# A helical minibinder for the UPF0125 protein DCS79_02370

The starting design is a 66-residue minibinder against DCS79_02370, a UPF0125 protein from Gammaproteobacteria. Every structure and outcome here is computed, and none comes from a binding experiment.

Target sequence: METQKNSEIQIEVVYASPTKQKLVTLTVRHGTTALEAVRLSNIAADFPEIEMGNLDLGIFSQPLDGKGRPLPDEYEVQDLDRVEIYRPLTIDPMQARLARAEEKRAAKEAAKKRKNEHPA

Starting design: QYEELLNRQRAVQQLAILEGTPQSRAQFERSAKGILELIESIEDPDFRREAKRRLRRIIREFYRRQ

This is the structural model for those sequences.
């Protein structure tokens, strides 16, 4: 029993790190989500930084963030879509904690200086 | 601020993809439009200016090859 070819679409999945990029062309069934498309592409096998449980995706540079567009597990890909995997933000968690602590101290010092100003 | 840094990184990544991967004219134009919208949402004026300059160069090169 053959599956209907007309119910299948062609899409691309792409990822770029700072040093290399990979584009995978694949055929998927109508109704396939962006998340499923990424899994089917096996693109994560070439890029260990990609976490399949925490994907940020876009379609033609428009994020699937649940605000302007559906989430990756809700967006059904369309023929000739390009599914893009966004790289995780490269901020060291320790540096982020230190930066927040410094901001808090600076704000506290600024408030203290303002409070010490008195009209004569 | 986290969202601003994330969007800057995404813009750089998307520009690299636009420049470095094969695509049809229709795909290129959709992607370039999306990248411009992302760049316009970035707050840092120096980053926006430099990102737009890079986008214009990529667009010029794409159509030169057509």

The binder's first helix lies across target strand residues Val14, Ala16, Glu84 and Tyr86 and extends to Leu89 in the adjoining loop. The binder loop that follows meets target Arg82, and the second helix passes target Glu12, Phe60 and Gln62. Each design makes one or more swaps in the binder and is compared with the baseline, the best design so far.

## 1. Tyr2Asp

Tyr2Asp ranks about level with the baseline. In the first helix, the tyrosine ring rests against target Leu89, which the short, charged aspartate hardly reaches. The ring appears dispensable, although hydrogen bonds also rearrange elsewhere and may offset its loss.

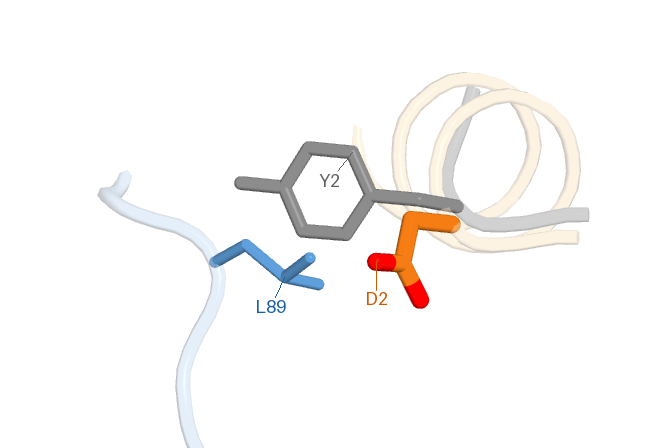
Tyr2Asp beside target Leu89, with the old side chain gray, the new one orange and target residues blue. Only one of the repeated predictions is pictured each time, with dashes for its possible hydrogen bonds; the text counts only contacts that most of the models share.

## 2. Ser31Arg + Gly34Ser

Ser31Arg + Gly34Ser ranks far lower, and the binder cannot be placed reliably. In the second helix, Ser31 originally skims target Phe60, Ser61 and Glu84, while the Gly34 backbone hydrogen-bonds to target Gln62. Both swaps add bulk, so crowding is plausible, but neither can be singled out.

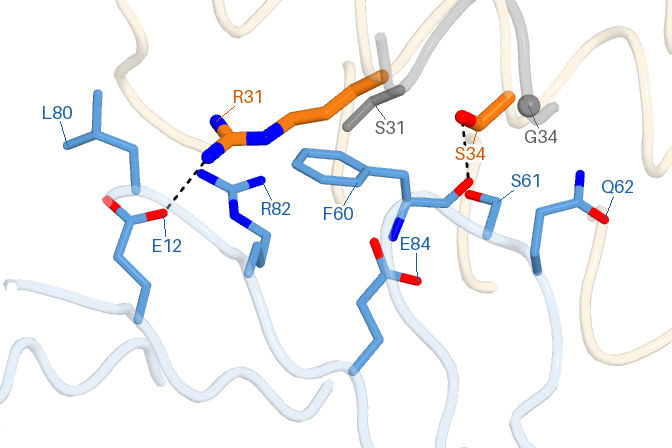
Ser31Arg and Gly34Ser near target Phe60, Ser61, Gln62 and Glu84.

## 3. Ile17Leu + Gln27His + Ser31Ala + Ile35Glu

With Ile17Leu + Gln27His + Ser31Ala + Ile35Glu, computed binding drops sharply and no dependable pose emerges. In the baseline, Ile17 covers target Val14 and Ala16, Gln27 hydrogen-bonds to target Glu12, and Ser31 and Ile35 lightly brush target Ser61. Altered hydrophobic shape, a disturbed hydrogen bond or the added charge could each contribute.

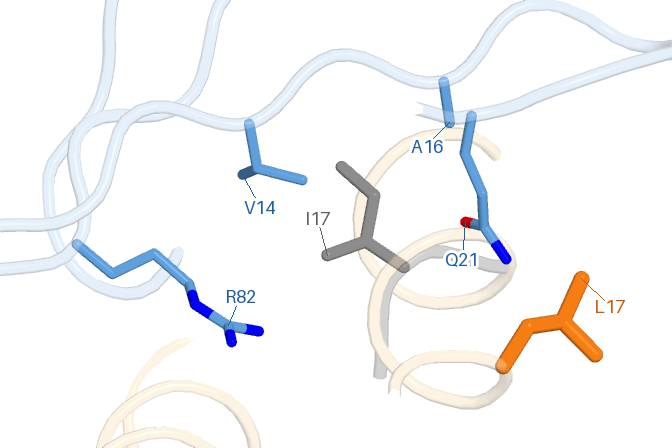
Ile17Leu laid onto the earlier pose, near target Val14 and Ala16.

## 4. Gln27Asn

Gln27Asn is predicted to impair binding. Asparagine keeps this second-helix position against target Phe60 but loses the hydrogen bond to target Glu12. The amide is the same with one methylene less behind it, suggesting that it falls short from this placement of the helix.

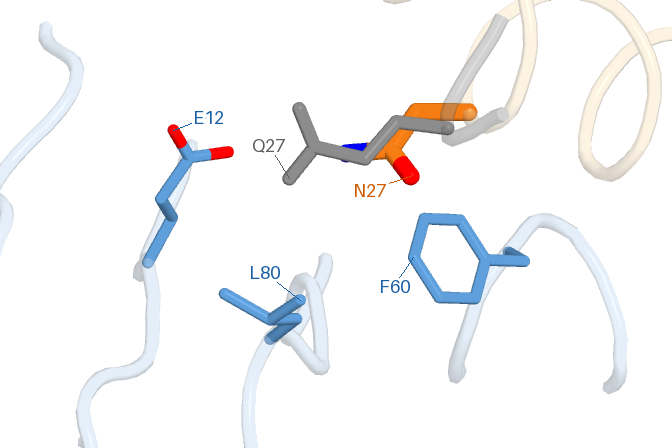
Gln27Asn with target Glu12, Phe60 and Leu80.

## 5. Gln9Leu

Gln9Leu ranks much worse and leaves the binding pose uncertain. From the first helix, Gln9 hydrogen-bonds to the backbone of target Arg87, Pro88 and Thr90. Leucine is similar in size but cannot satisfy those exposed polar groups, so the amide probably anchors this end of the binder.

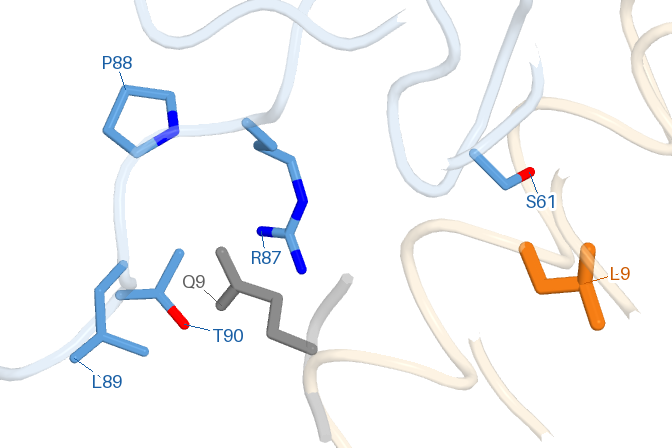
Gln9Leu laid onto the earlier pose, beside target Arg87, Pro88, Leu89 and Thr90.

## 6. Tyr2Phe + Leu6Trp + Gln23Glu + Ile35Lys

Tyr2Phe + Leu6Trp + Gln23Glu + Ile35Lys sends computed binding far down, with no trustworthy placement. Tyr2 and Leu6 originally lean on target Leu89, Gln23 hydrogen-bonds to target Arg82, and Ile35 grazes target Ser61. Since position 2 tolerates even aspartate, the bulky tryptophan or the new charges are likelier causes.

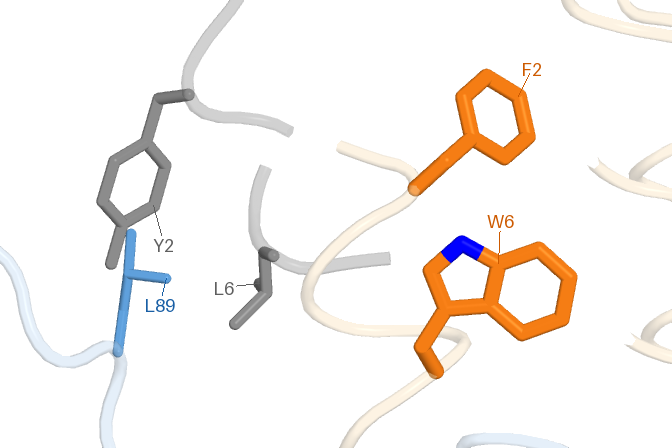
Tyr2Phe and Leu6Trp laid onto the earlier pose, beside target Leu89.

## 7. Gln9Ile + Pro22Trp

Gln9Ile + Pro22Trp ranks far below the baseline, without a convincing pose. Isoleucine, like leucine, lacks the amide that binds the target backbone, which may be explanation enough. Tryptophan's effect at loop position 22, whose backbone hydrogen-bonds to target Arg82 in the baseline, cannot be separated out.

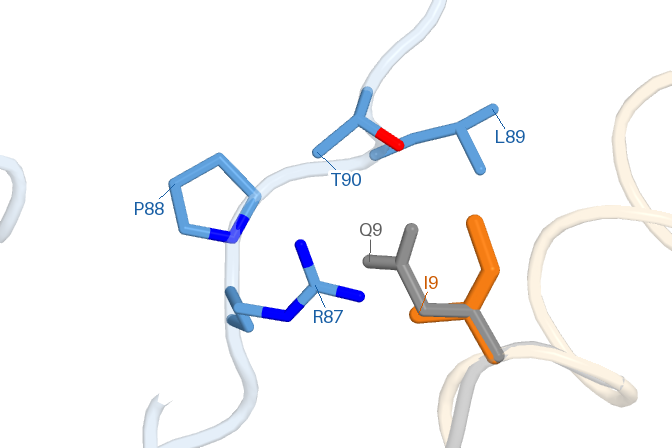
Gln9Ile laid onto the earlier pose, beside target Arg87, Pro88, Leu89 and Thr90.

## 8. Gln13His

Computed binding goes down with Gln13His. In the middle of the first helix, glutamine hydrogen-bonds to the backbone of target Ala16, Ile85 and Arg87 and lies against target Tyr86. Histidine retains only contact with Arg87. Its rigid ring may fit this site less well than a flexible chain.

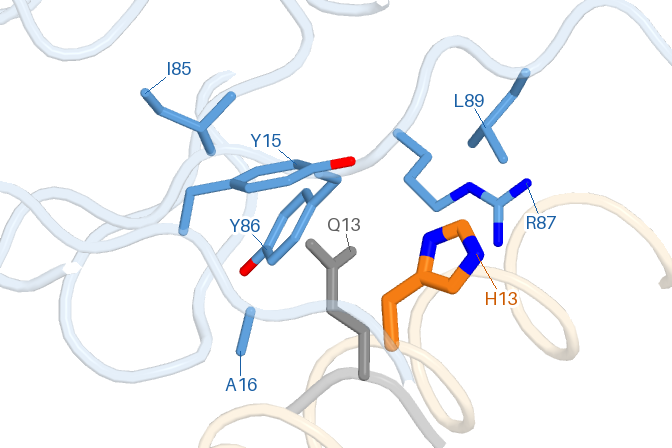
Gln13His among target Ala16, Ile85, Tyr86 and Arg87.

## 9. Gln14Leu

Gln14Leu ranks higher and becomes the baseline. Leucine gives up a hydrogen bond to target Ser61 but still nestles against target Ser61, Glu84 and Tyr86. A nonpolar side chain probably suits the aromatic neighbor and costs less to bury. Binder Gln27 also gains a hydrogen bond to the target Leu80 backbone.

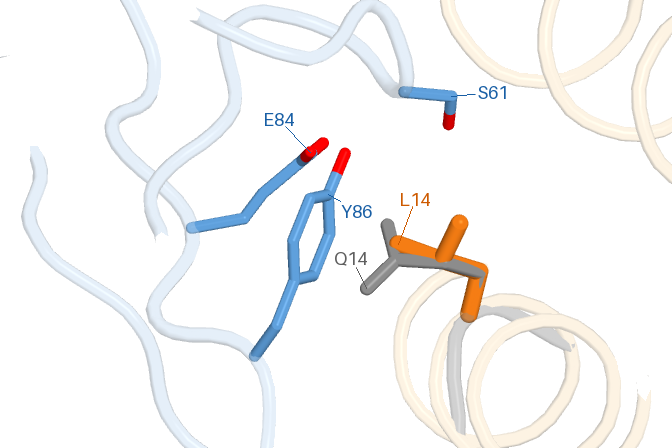
Gln14Leu beside target Ser61, Glu84 and Tyr86, with the old binder laid onto the new pose.

## 10. Leu38His

Leu38His leaves the ranking essentially unchanged and is not kept. Neither side chain makes lasting contact with the target from this part of the second helix, which fits the indifference.

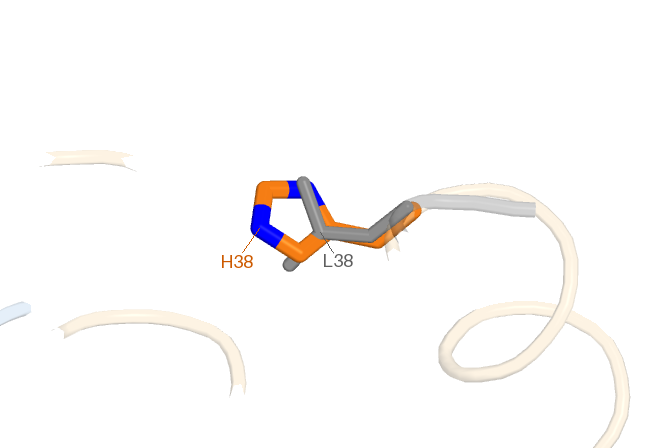
Leu38His with the old binder laid onto the new pose and no target residue close enough to draw.

## 11. Gln1Gly + Arg10Lys + Gln13Met + Gln27Ser

Gln1Gly + Arg10Lys + Gln13Met + Gln27Ser ranks about the same, so the baseline stands. Position 1 stays off the target. Lys10 loses arginine's salt bridge to target Asp56, and Met13 trades backbone hydrogen bonds for packing against target Ala16, Ile85 and Tyr86.

The pose shifts, and Ser27 hydrogen-bonds to target Glu12 and Arg82, so a short side chain can reach from a different placement. Gains and losses may be cancelling.

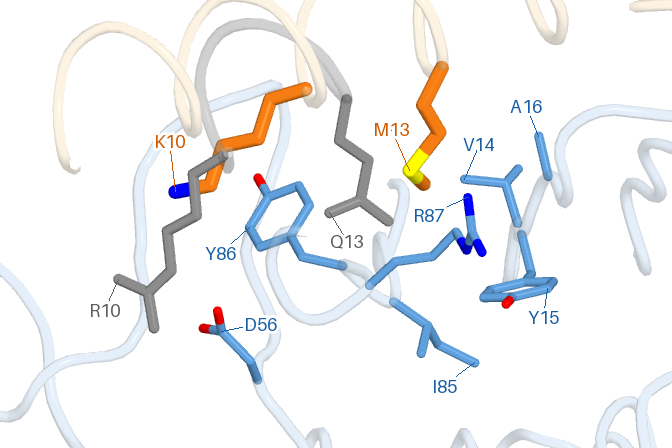
Gln13Met and Arg10Lys near target Ala16, Asp56, Ile85 and Tyr86.

## 12. Gly20Gln

Gly20Gln makes little difference to computed binding and is set aside. At the end of the first helix, both residues only graze target Gln21. There seems to be room for a side chain, but glutamine finds no partner.

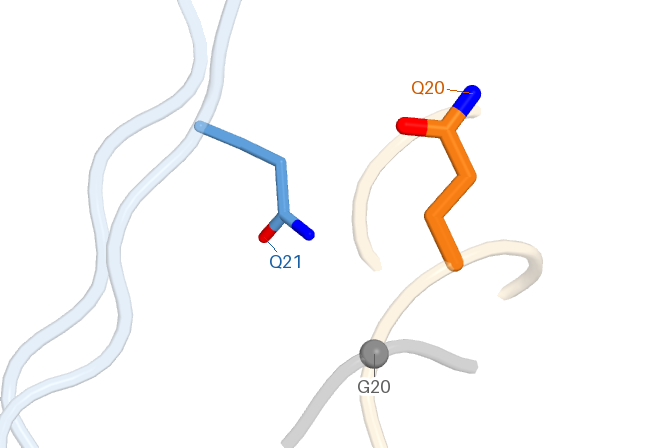
Gly20Gln beside target Gln21.

## 13. Tyr2Leu + Val12Ala + Gly20Glu + Gly34Glu

Tyr2Leu + Val12Ala + Gly20Glu + Gly34Glu is predicted to impair binding greatly. Leu2 loosens the contact with target Leu89, Ala12 stays off the target, and Glu20 merely brushes target Gln21. Glu34 gains a hydrogen bond to target Gln62, while binder Gln27 loses its bond to target Glu12. Added bulk at position 34 may disturb the second helix, though no swap is isolated.

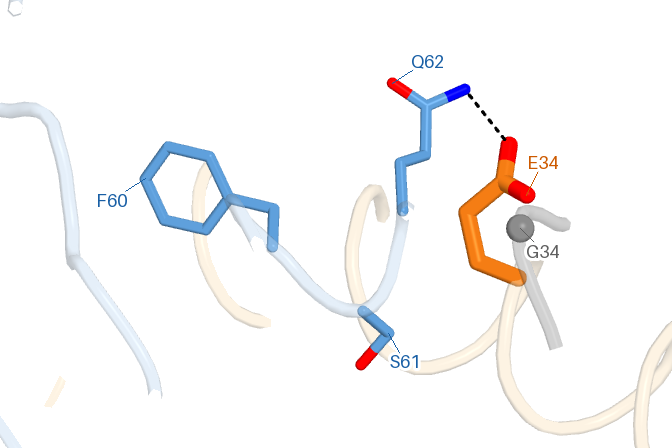
Gly34Glu near target Phe60, Ser61 and Gln62.

## 14. Leu14Met + Glu50Arg

Computed binding goes up with Leu14Met + Glu50Arg, and both swaps enter the baseline. The longer, flexible methionine keeps target Ser61 and Tyr86 and reaches Pro63 in place of Glu84. Binder Glu3 also gains a salt bridge to target Lys67. Position 50, in the third helix, stays off the target, making methionine the likelier contributor, although a charge effect remains possible.

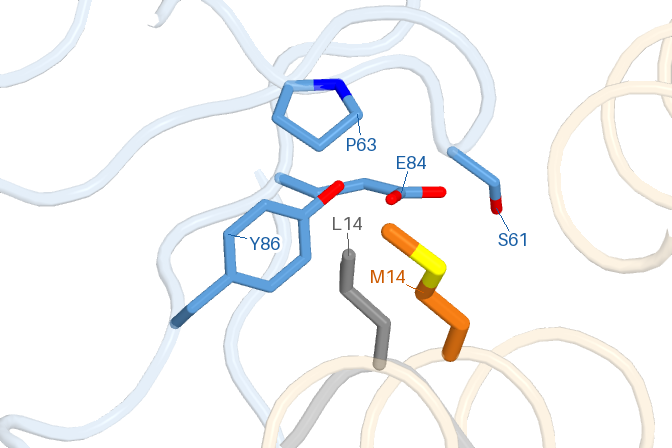
Leu14Met among target Ser61, Pro63, Glu84 and Tyr86.

## 15. Gly20Lys + Glu37Leu + Leu38His + Glu40Asp

Gly20Lys + Glu37Leu + Leu38His + Glu40Asp ranks better, and the whole set is carried forward. Lys20 lies along target Gln21 and hydrogen-bonds to the backbone of target Ser17 and Pro18, a natural match for a long chain ending in an amino group. Leu37 and Asp40 make no persistent contact, and His38 just skims target Ser61 and Pro63. Lysine offers the clearest explanation, but it is not tested alone.

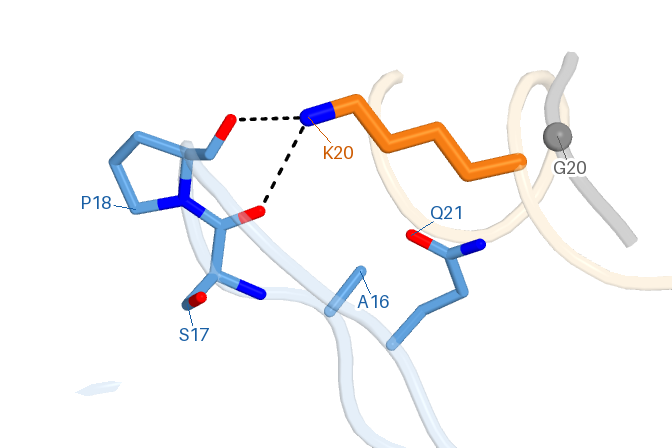
Gly20Lys beside target Ser17, Pro18 and Gln21.

## 16. Lys20Trp + Ser31Asn

Lys20Trp + Ser31Asn ranks lower. Tryptophan loses the hydrogen bonds to the target Ser17 and Pro18 backbone and scarcely meets target Gln21. Asn31 touches target Phe60, but the baseline's backbone hydrogen bond from position 31 to target Ser61 disappears. Either loss could matter.

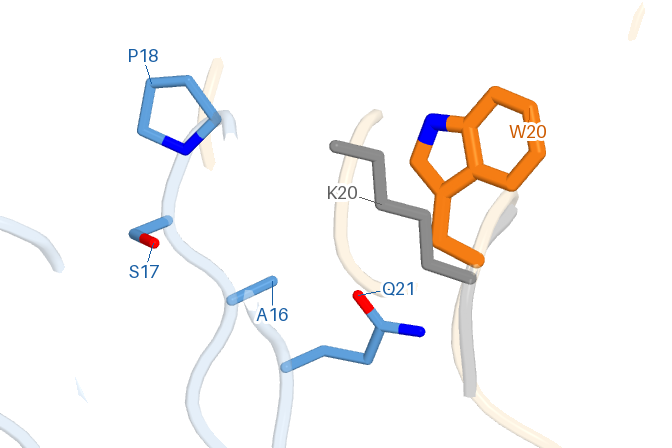
Lys20Trp beside target Ser17, Pro18 and Gln21.

## 17. Arg10Ser + Ile35Arg

Arg10Ser + Ile35Arg ranks far worse, and the model settles on no reliable pose. Serine is too short to replace Arg10, which pairs with target Asp56 and lies over target Pro63 and Tyr86. Arg35 puts a long, charged chain where isoleucine now rests against target Ser61. Both swaps are plausible causes.

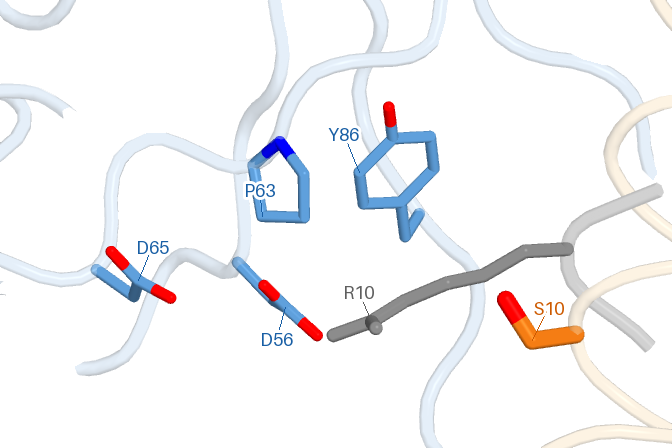
Arg10Ser near target Asp56, Pro63, Asp65 and Tyr86.

## 18. Arg10Gln + Lys20Val + Pro22Ile + His38Asn

Computed binding falls with Arg10Gln + Lys20Val + Pro22Ile + His38Asn. Gln10 keeps target Tyr86 but loses the Asp56 salt bridge, Val20 cannot donate lysine's hydrogen bonds, and position 22 loses its backbone bond to target Arg82. Asn38 adds a bond to the target Ser61 backbone, apparently too little to compensate.

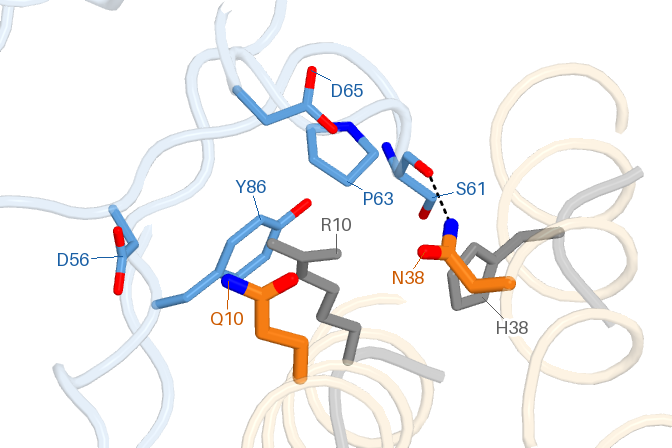
Arg10Gln and His38Asn near target Asp56, Ser61, Pro63 and Tyr86.

## The final design

Design 15 is the best overall, ranking far higher than the start with a confidently predicted interface. It carries Gln14Met + Gly20Lys + Glu37Leu + Leu38His + Glu40Asp + Glu50Arg.

Final sequence: QYEELLNRQRAVQMLAILEKTPQSRAQFERSAKGILLHIDSIEDPDFRRRAKRRLRRIIREFYRRQ

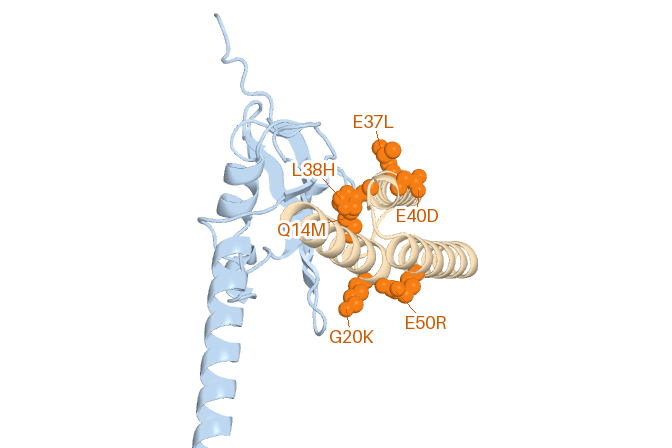
The final complex, with the target pale blue, the binder pale orange and side chains that differ from the start as orange spheres.

## What the target wants

The predictions favor a first helix that combines polar anchors with nonpolar packing. The clearest anchor is binder Gln9, whose amide binds the backbone of target Arg87 and Pro88. Around target Tyr86, they favor a flexible glutamine or possibly methionine at binder position 13, methionine or leucine at 14, and the original Ile17. Binder Arg10 pairs with target Asp56, though lysine is tolerated alongside other swaps. Lysine at binder position 20 appears to suit the target Ser17 and Pro18 backbone.

Further along, the favored design holds binder residues 21 to 23 against target Arg82 and Gln27 against target Glu12 and Phe60.

The predictions argue against aliphatic side chains at binder position 9, histidine at 13 and asparagine at 27. Larger residues at 31 or 34 and charges at 35 also accompany lower rankings, though only ever in combination with other swaps.